The target was an HTH domain-containing protein from Peribacillus.

Target sequence: MGLLVIGIPSTDANERVSAITQALNNEFGIPVETISLFSNLESEDIKKFMKENDSLSIEKRYKLAVTVLFLHYICK

Starting nanobody, numbered sequentially along the chain: QVQLVETGGGLVQPGGSLRLSCTASGFTIKGYVVTWYRQAPGKQRELVAVIINSGGLTNYTDSVRGRFTISRDNTKNMVYLQMNSLKPEDTAVYYCNVSNFDSWGQGTQVTVSS

Co-folded model of the target and the binder:
């Protein structure tokens, strides 16, 4: 019953990815268009995700997560 | 306050090359994310190239990948855009910008025409 839900991202994980994405944009001055280039996601999808943390498919959330974690690491 | 000045534009034949320069004054460009944009007549400004850190992490929009190279010289407080294999479609005013600064220079005109 609930055992087949393995791998669905938690709400907390989505909120963390959104917070890092917003920090890159607001604190480190990285345009959403740059995040788009590195993640191969549409800028509008990224903007929507920052407003609605469950608006991306699992595949797209993974791409965004890896991208923003990497960019955040090198910007520190 | 802070200022970015673009130079190096001009008229060039298809297949030619130009090197644009972005000179920062009022601040040290080292460590900033610097982006080249371009705007053709009647079109919206579009991202061309970005350089993220002092080590030169870069990326490009698909239409210029392999032809354009963004680079940084922190000792001169400058960022460059080397443009090779230019096409008429590259005709635009080119701007450099730093995302934390909400000001734009005058840009530099690039015209690719036979």
């Amino acid at each position: 019953m609930g055992l087949l839900v393995i791998g669905i991202p938690s709400t907390d994980a989505n909120e963390r990815v959104s917070a890092i994405t917003q920090a890159l944009n607001n604190e480190f001055g990285i345009p959403v268009e740059t995040i788009s280039l590195f993640s191969n996601l549409e800028s509008e999808d990224i903007k929507k995700f920052m407003k609605e943390n469950d608006s991306l498919s699992i595949e797209k959330r993974y791409k965004l997560a890896v991208t923003v974690l990497f960019l955040h690491y090198i910007c520190k | 306050q802070v200022q970015l000045v673009e130079t190096g534009g001009g008229l060039v034949q298809p297949g030619g090359s130009l090197r644009l320069s972005c000179t920062a004054s009022g601040f040290t460009i080292k460590g900033y994310v610097v982006t080249w944009y371009r705007q053709a007549p009647g079109k919206q400004r579009e991202l061309v190239a970005v350089i993220i850190n002092s080590g030169g992490l870069t990326n490009y929009t698909d239409s210029v990948r392999g032809r354009f190279t963004i680079s940084r010289d922190n000792t001169k407080n400058m960022v460059y855009l080397q443009m090779n294999s230019l096409k008429p479609e590259d005709t635009a005013v080119y701007y450099c910008n730093v995302s934390n600064f909400d000001s734009w220079g005058q840009g530099t005109q690039v015209t690719v025409s036979s």

All structures and outcomes described here were predicted computationally, and none was measured in an experiment.

## Variant 1: positions 57 and 59

Changing Leu57 to Glu and Asn59 to Asp, both in the binder's CDR2, gave a variant that underperformed the starting design in silico. Leu57 had rested on a hydrophobic patch formed by the target's Phe38, Phe70 and Ile74, while Asn59 lay against target Leu37 and Phe38. The variant could not be placed reliably, so its contacts were unknown, but burying carboxylates against such nonpolar side chains would probably be costly. The starting design remained the current lead.

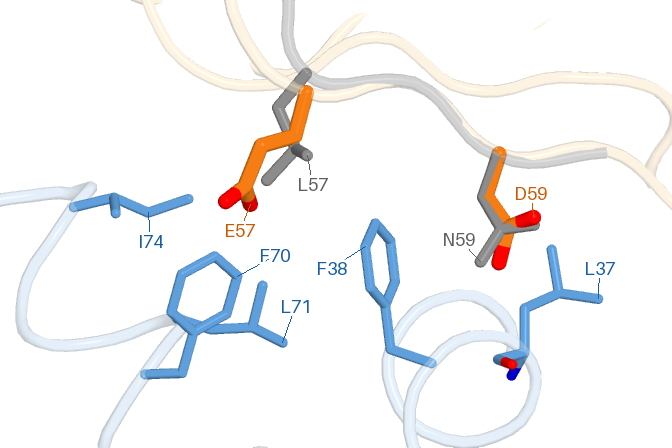
Leu57 to Glu and Asn59 to Asp, laid onto the starting pose near target Leu37, Phe38, Phe70 and Ile74, with old side chains in gray, new ones in orange and target residues in blue. Here and below, any dashes link polar atoms that lie close in one sampled model; a bond that most other predictions lack is treated as absent in the text.

## Variant 2: position 55

Predicted affinity increased with the single CDR2 substitution Gly55 to Ser, and this variant became the current lead. Glycine had made no consistent contact, whereas serine grazed the target's Ile74. A small polar side chain may suit this edge of the hydrophobic patch, although so light a contact only partly explained the gain.

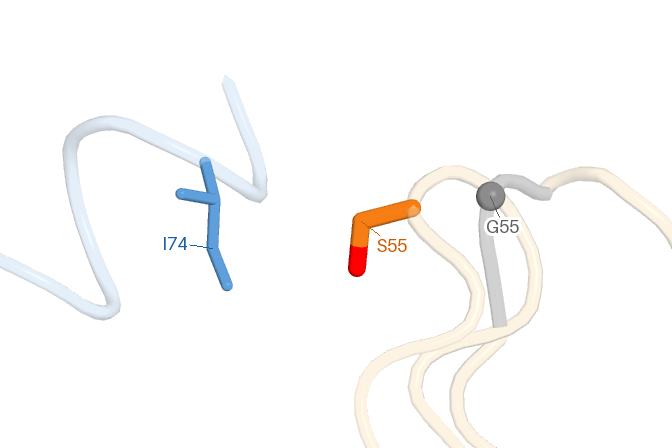
Gly55 to Ser beside target Ile74.

## Variant 3: positions 50 and 57

The CDR2 pair Val50 to Asn and Leu57 to Ile ranked far worse than the current lead and was discarded. Val50 had sat against target Thr34, and Leu57 against the hydrophobic patch, but no dependable pose emerged for the variant. Asparagine may have brought an unsatisfied amide into the interface, and β-branched isoleucine may have fitted the patch poorly. Their effects could not be separated.

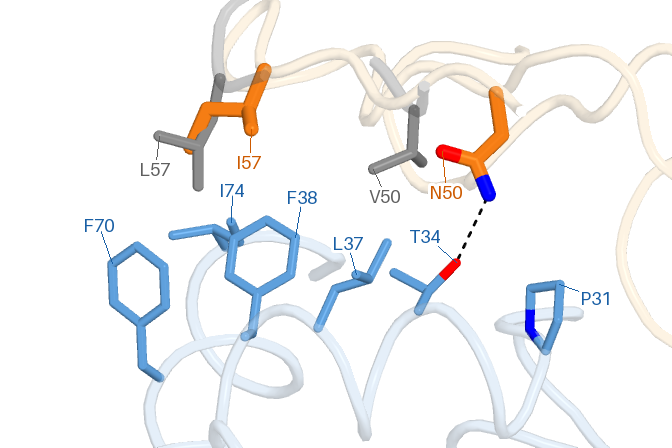
Val50 to Asn and Leu57 to Ile, with target Thr34, Phe38, Phe70 and Ile74.

## Variant 4: position 58

Thr58 to Phe, also in CDR2, was computed to be unfavorable and was not kept. Both side chains only brushed target Phe38, so the ring added hydrophobic surface without new packing. In CDR3, Ser99 lost its hydrogen bond to the backbone of target Gly29, which suggested an indirect effect on how the binder was seated.

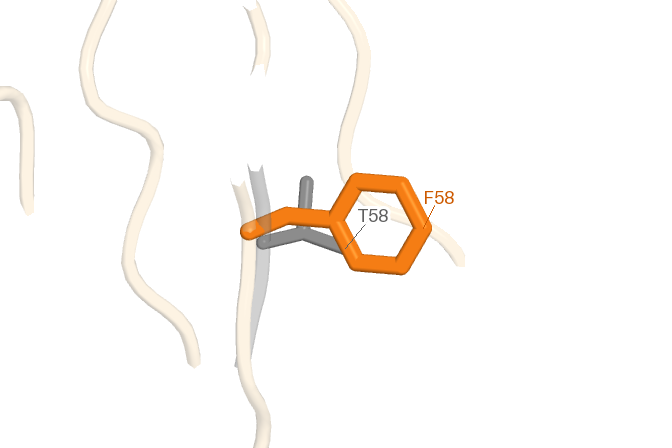
Thr58 to Phe, with no target residue near enough to be drawn.

## Variant 5: positions 33 and 57

With Val33 to Thr in CDR1 and Leu57 to Tyr in CDR2, the binder was predicted to bind better, and both substitutions were carried forward. Thr33 met target Ile30 as valine had, and Tyr57 covered the same Phe38, Phe70 and Ile74 as leucine. Nearby, binder Ile52 gained contact with target Ile30, and binder Asn53 with target Cys75. An aromatic ring plausibly complemented the patch's phenylalanines, though neither substitution was tested alone.

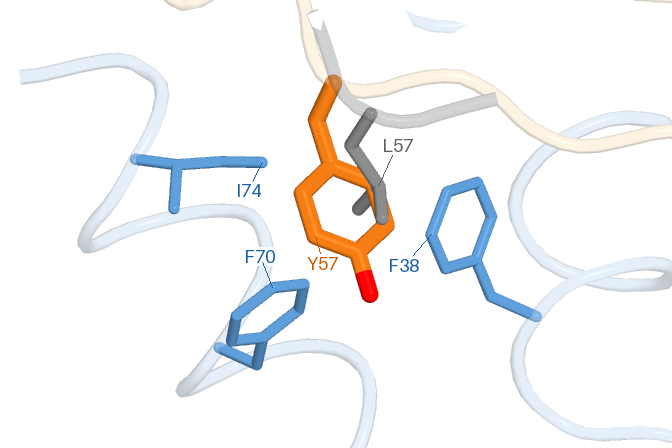
Leu57 to Tyr against target Phe38, Phe70 and Ile74.

## Variant 6: positions 32 and 53

Tyr32 to Arg in CDR1, combined with Asn53 to Gly in CDR2, outperformed the current lead in silico and replaced it. Position 32 had no persistent contact before or after, and Gly53 kept only a trace of asparagine's contact with target Cys75. However, binder Ile52 now reached Cys75, and Ser55 formed a hydrogen bond to the backbone of target Ile74. Small, flexible glycine may have let CDR2 settle closer to the end of this helix, although Arg32 could also have contributed.

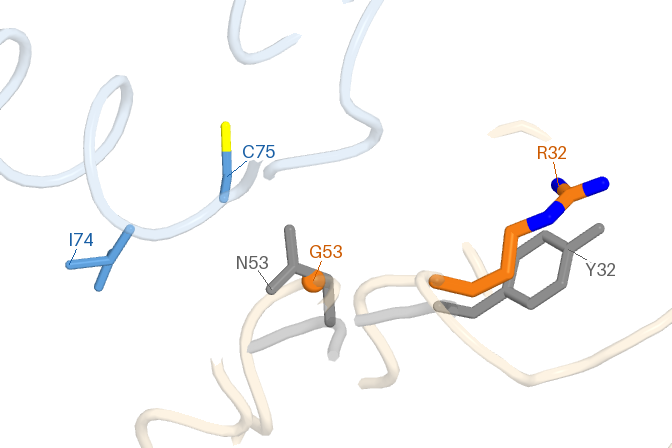
Asn53 to Gly and Tyr32 to Arg, with target Ile74 and Cys75.

## Variant 7: positions 33 and 57

Predicted affinity decreased sharply with Thr33 to Phe and Tyr57 to Val, and neither was retained. Phe33 extended beyond target Ile30 to Pro31 and Thr34, Val57 still touched the hydrophobic patch, and binder Val50 gained contact with target Phe38. Yet Ile52 parted from target Cys75, and Ser55 lost both its packing and its hydrogen bond with target Ile74. Added bulk at one position and reduced bulk at the other may have tilted CDR2 away from the helix end.

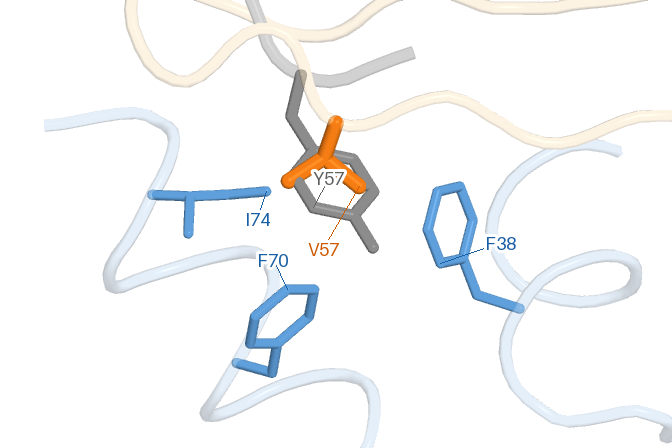
Tyr57 to Val beside target Phe38, Phe70 and Ile74.

## Variant 8: positions 32 and 57

A variant carrying Arg32 to Gln and the reversion Tyr57 to Leu ranked worse, leaving the current lead in place. Like arginine, Gln32 did not engage the target, and Leu57 contacted the same patch residues as tyrosine. Binder Ile52 again lost target Cys75, and Ser55 lost its hydrogen bond to target Ile74. This was consistent with tyrosine helping to position the surrounding loop, though the loss of charge at position 32 was a confounding change.

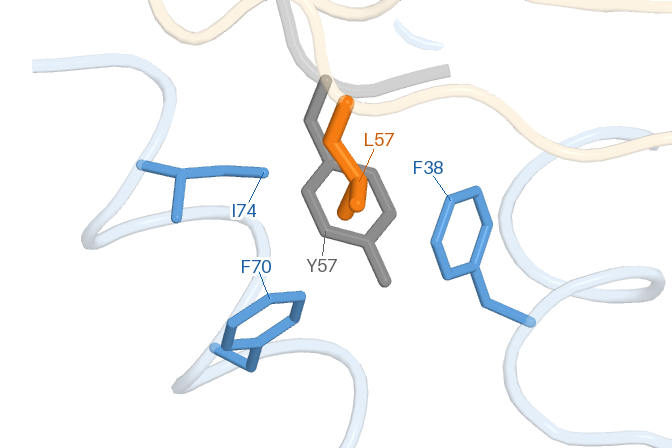
Tyr57 to Leu against target Phe38, Phe70 and Ile74.

## Variant 9: positions 99 and 101

In CDR3, Ser99 to Gly together with Phe101 to Arg was computed to be favorable, and the variant became the current lead. Ser99 had lain against target Gly29 and hydrogen-bonded to its backbone, whereas Gly99 only skimmed Gly29 and Pro31. The neighboring binder residue, Asn100, gained a hydrogen bond to the backbone of target Asn25. Position 101 made no stable contact in either form. Glycine may have freed the loop to reposition Asn100, and arginine may have suited a site outside the interface better than phenylalanine.

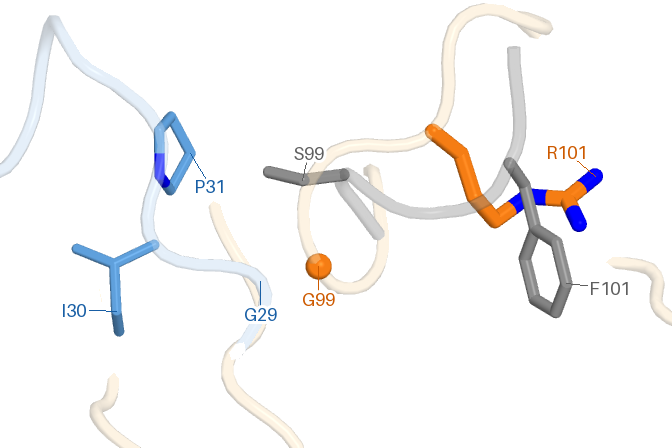
Ser99 to Gly and Phe101 to Arg, with target Gly29, Ile30 and Pro31.

## Variant 10: positions 50 and 54

With Val50 to Leu and Ser54 to Asp in CDR2, the binder was predicted to bind far worse, and the pair was dropped. In the current lead, Val50 contacted target Thr34 and Ser54 hydrogen-bonded to the backbone of target Lys76. The variant had no trustworthy pose, so any explanation was tentative. Leucine may have been too long for the space beside Thr34, while aspartate's side chain cannot donate a hydrogen bond as serine's can.

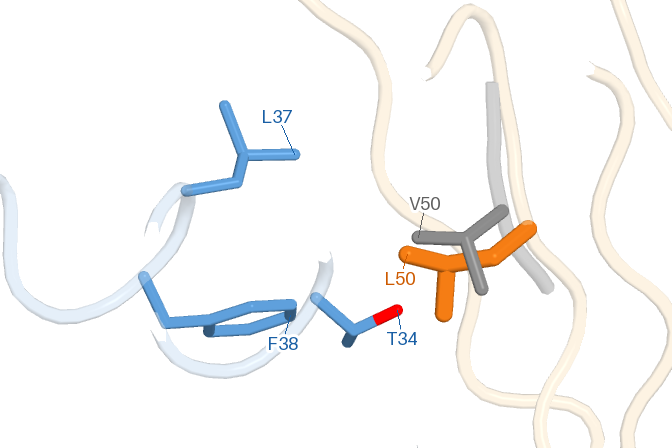
Val50 to Leu near target Thr34, Leu37 and Phe38.

## Variant 11: position 59

On its own, Asn59 to Ile greatly underperformed the current lead in silico and was rejected. Isoleucine kept the contacts with target Leu37 and Phe38, but the interface shifted around it. Binder Thr33 gained contact with target Gly29 and a hydrogen bond to the backbone of Phe28, while Ile52 lost target Phe38 and Ser54 lost its bond to target Lys76. Despite the nonpolar neighbors, added hydrophobicity did not help, perhaps because the branched side chain displaced CDR2.

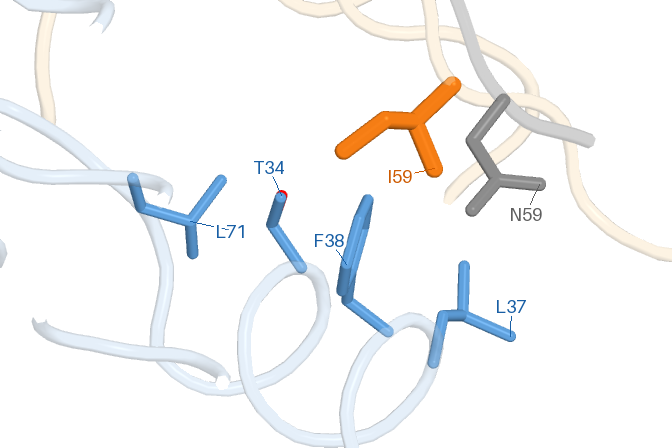
Asn59 to Ile among target Thr34, Leu37, Phe38 and Leu71.

## Variant 12: positions 53 and 99

Gly53 to Leu and Gly99 to Phe together ranked far worse, so both glycines stayed. Phe99 spread over target Asn25, Gly29, Ile30 and Pro31, but Leu53 lost glycine's light contact with target Cys75. The binder's framework residue Leu47 separated from target Thr34, Ile52 left target Ile30, and Ser54 switched its hydrogen bond from the backbone of target Lys76 to that of Ile74. The extra packing in CDR3 apparently did not offset the disruption elsewhere.

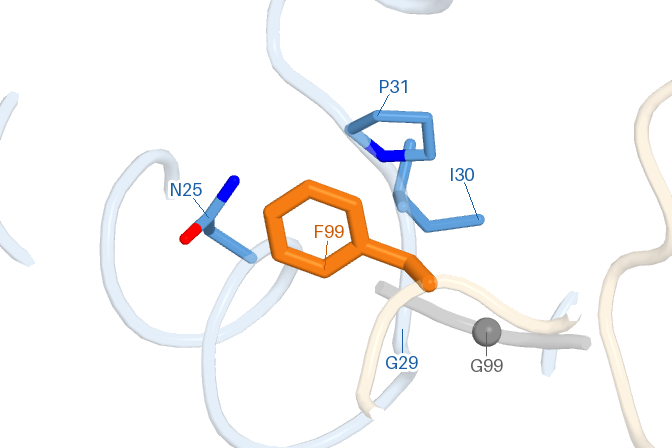
Gly99 to Phe beside target Asn25, Gly29, Ile30 and Pro31.

## Variant 13: positions 31 and 55

Gly31 to Glu in CDR1 and Ser55 to Asp in CDR2 brought a large decrease in predicted affinity and were not adopted. Position 31 had no regular partner either way. Asp55 gave up serine's packing and hydrogen bond with target Ile74, while binder Ile52 lost target Ile30 and Ser54 lost its bond to target Lys76. A carboxylate is generally a poor match for the exposed carbonyls at a helix's C-terminal end, which may account for part of the decline.

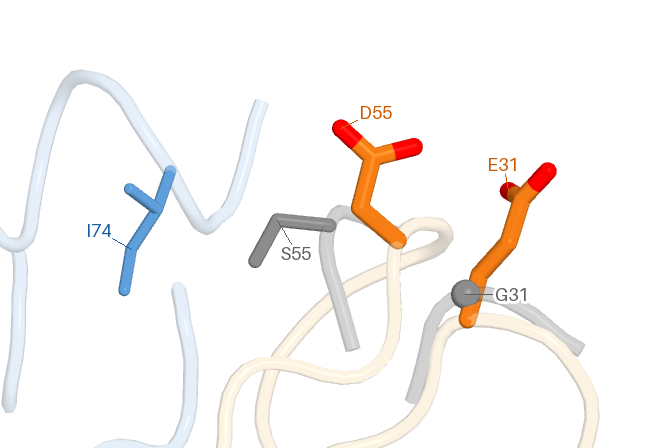
Ser55 to Asp and Gly31 to Glu, with target Ile74.

## Variant 14: positions 55 and 99

The combination of Ser55 to Ala and Gly99 to Tyr was computed to be strongly unfavorable, and the current lead stood. Alanine, lacking the hydroxyl, no longer engaged target Ile74. Tyr99 pressed against target Gly29 and hydrogen-bonded to the backbone of Asn26, but binder Asn100 lost its bond to target Asn25, and Ile52 again left target Ile30. The new tyrosine interactions seemed a poor exchange for those lost in both loops.

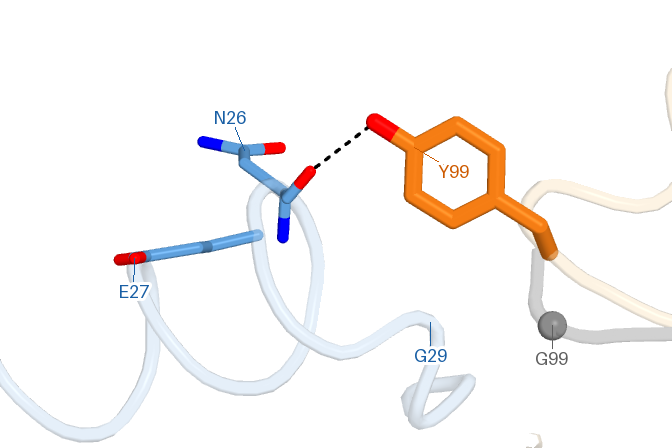
Gly99 to Tyr near target Asn26, Glu27 and Gly29.

## Variant 15: positions 53 and 57

Pairing Gly53 to Ile with Tyr57 to Val gave a design predicted to bind much worse, which was set aside. Ile53 made no lasting contact where glycine had brushed target Cys75, and the shorter Val57 retained target Phe38 and Ile74 but no longer reached Phe70. Ser54 gained a hydrogen bond to the backbone of target Ile74, yet Leu47 lost target Thr34 and Ile52 lost target Ile30 and Phe38. The resemblance to variant 12 suggested that position 53 was at least partly responsible.

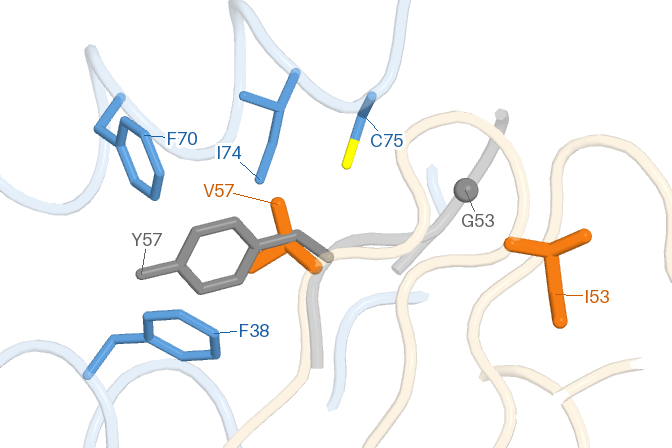
Tyr57 to Val and Gly53 to Ile, with target Phe38, Phe70, Ile74 and Cys75.

## Variant 16: position 53

Gly53 to Val alone ranked far worse than the current lead and was not kept. Valine lost the faint contact with target Cys75. Although Ser54 gained hydrogen bonds to the backbone of target Ile74 and Cys75, Leu47 again lost target Thr34, and Ile52 lost target Ile30 and Phe38. This substitution was therefore enough to reproduce those packing losses from variant 15, probably because a side chain here altered the shape or approach of CDR2.

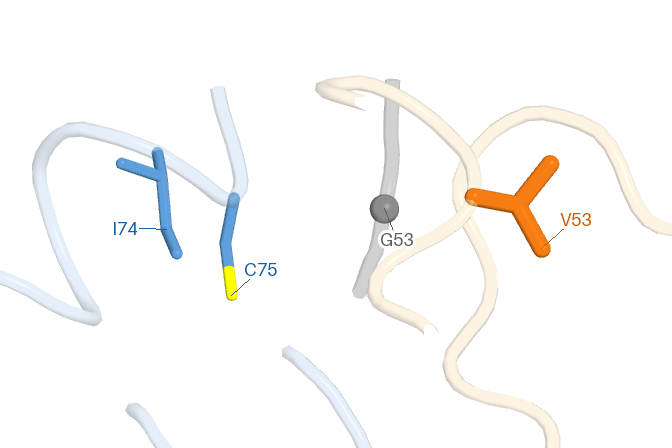
Gly53 to Val beside target Ile74 and Cys75.

## The final design and what the target favored

The best design was variant 9, which ranked far better than the start and had a confidently predicted interface. It carried Tyr32 to Arg, Val33 to Thr, Asn53 to Gly, Gly55 to Ser, Leu57 to Tyr, Ser99 to Gly and Phe101 to Arg.

Final sequence: QVQLVETGGGLVQPGGSLRLSCTASGFTIKGRTVTWYRQAPGKQRELVAVIIGSSGYTNYTDSVRGRFTISRDNTKNMVYLQMNSLKPEDTAVYYCNVGNRDSWGQGTQVTVSS

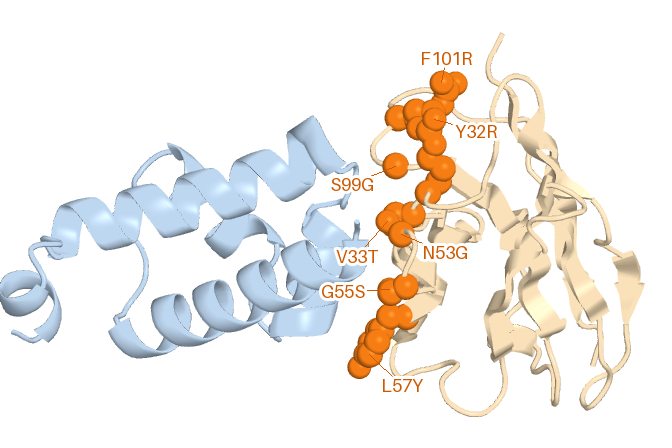
The whole final complex, with the target in pale blue, the binder in pale orange and side chains that differ from the start as orange spheres.

The predictions favored an interface carried mainly by CDR2. At its center, aromatic Tyr57 covered target Phe38, Phe70 and Ile74, and aliphatic Ile52 bridged target Ile30, Phe38, Ile74 and Cys75. Modestly sized side chains surrounded them: Thr33 on target Ile30, Leu47 on Glu33 and Thr34, Val50 on Thr34, and Asn59 on Leu37 and Phe38. Small polar residues secured the edges, with Ser54, Ser55 and Asn100 hydrogen-bonding to the target backbone at Lys76, Ile74 and Asn25, respectively. Glycine was preferred at binder position 53 and, on evidence from paired substitutions only, at 99.

Single substitutions argued against valine at binder position 53, phenylalanine at 58 and isoleucine at 59. Less directly, the pairs argued against acidic residues in CDR2, replacement of Val50 or Ser55, β-branched residues at 57, and aromatic rings at 33 or 99. Overall, the predictions favored preserving the packing of Ile52 and the hydrogen bonds to the target backbone over adding bulk that gained local contact at their expense.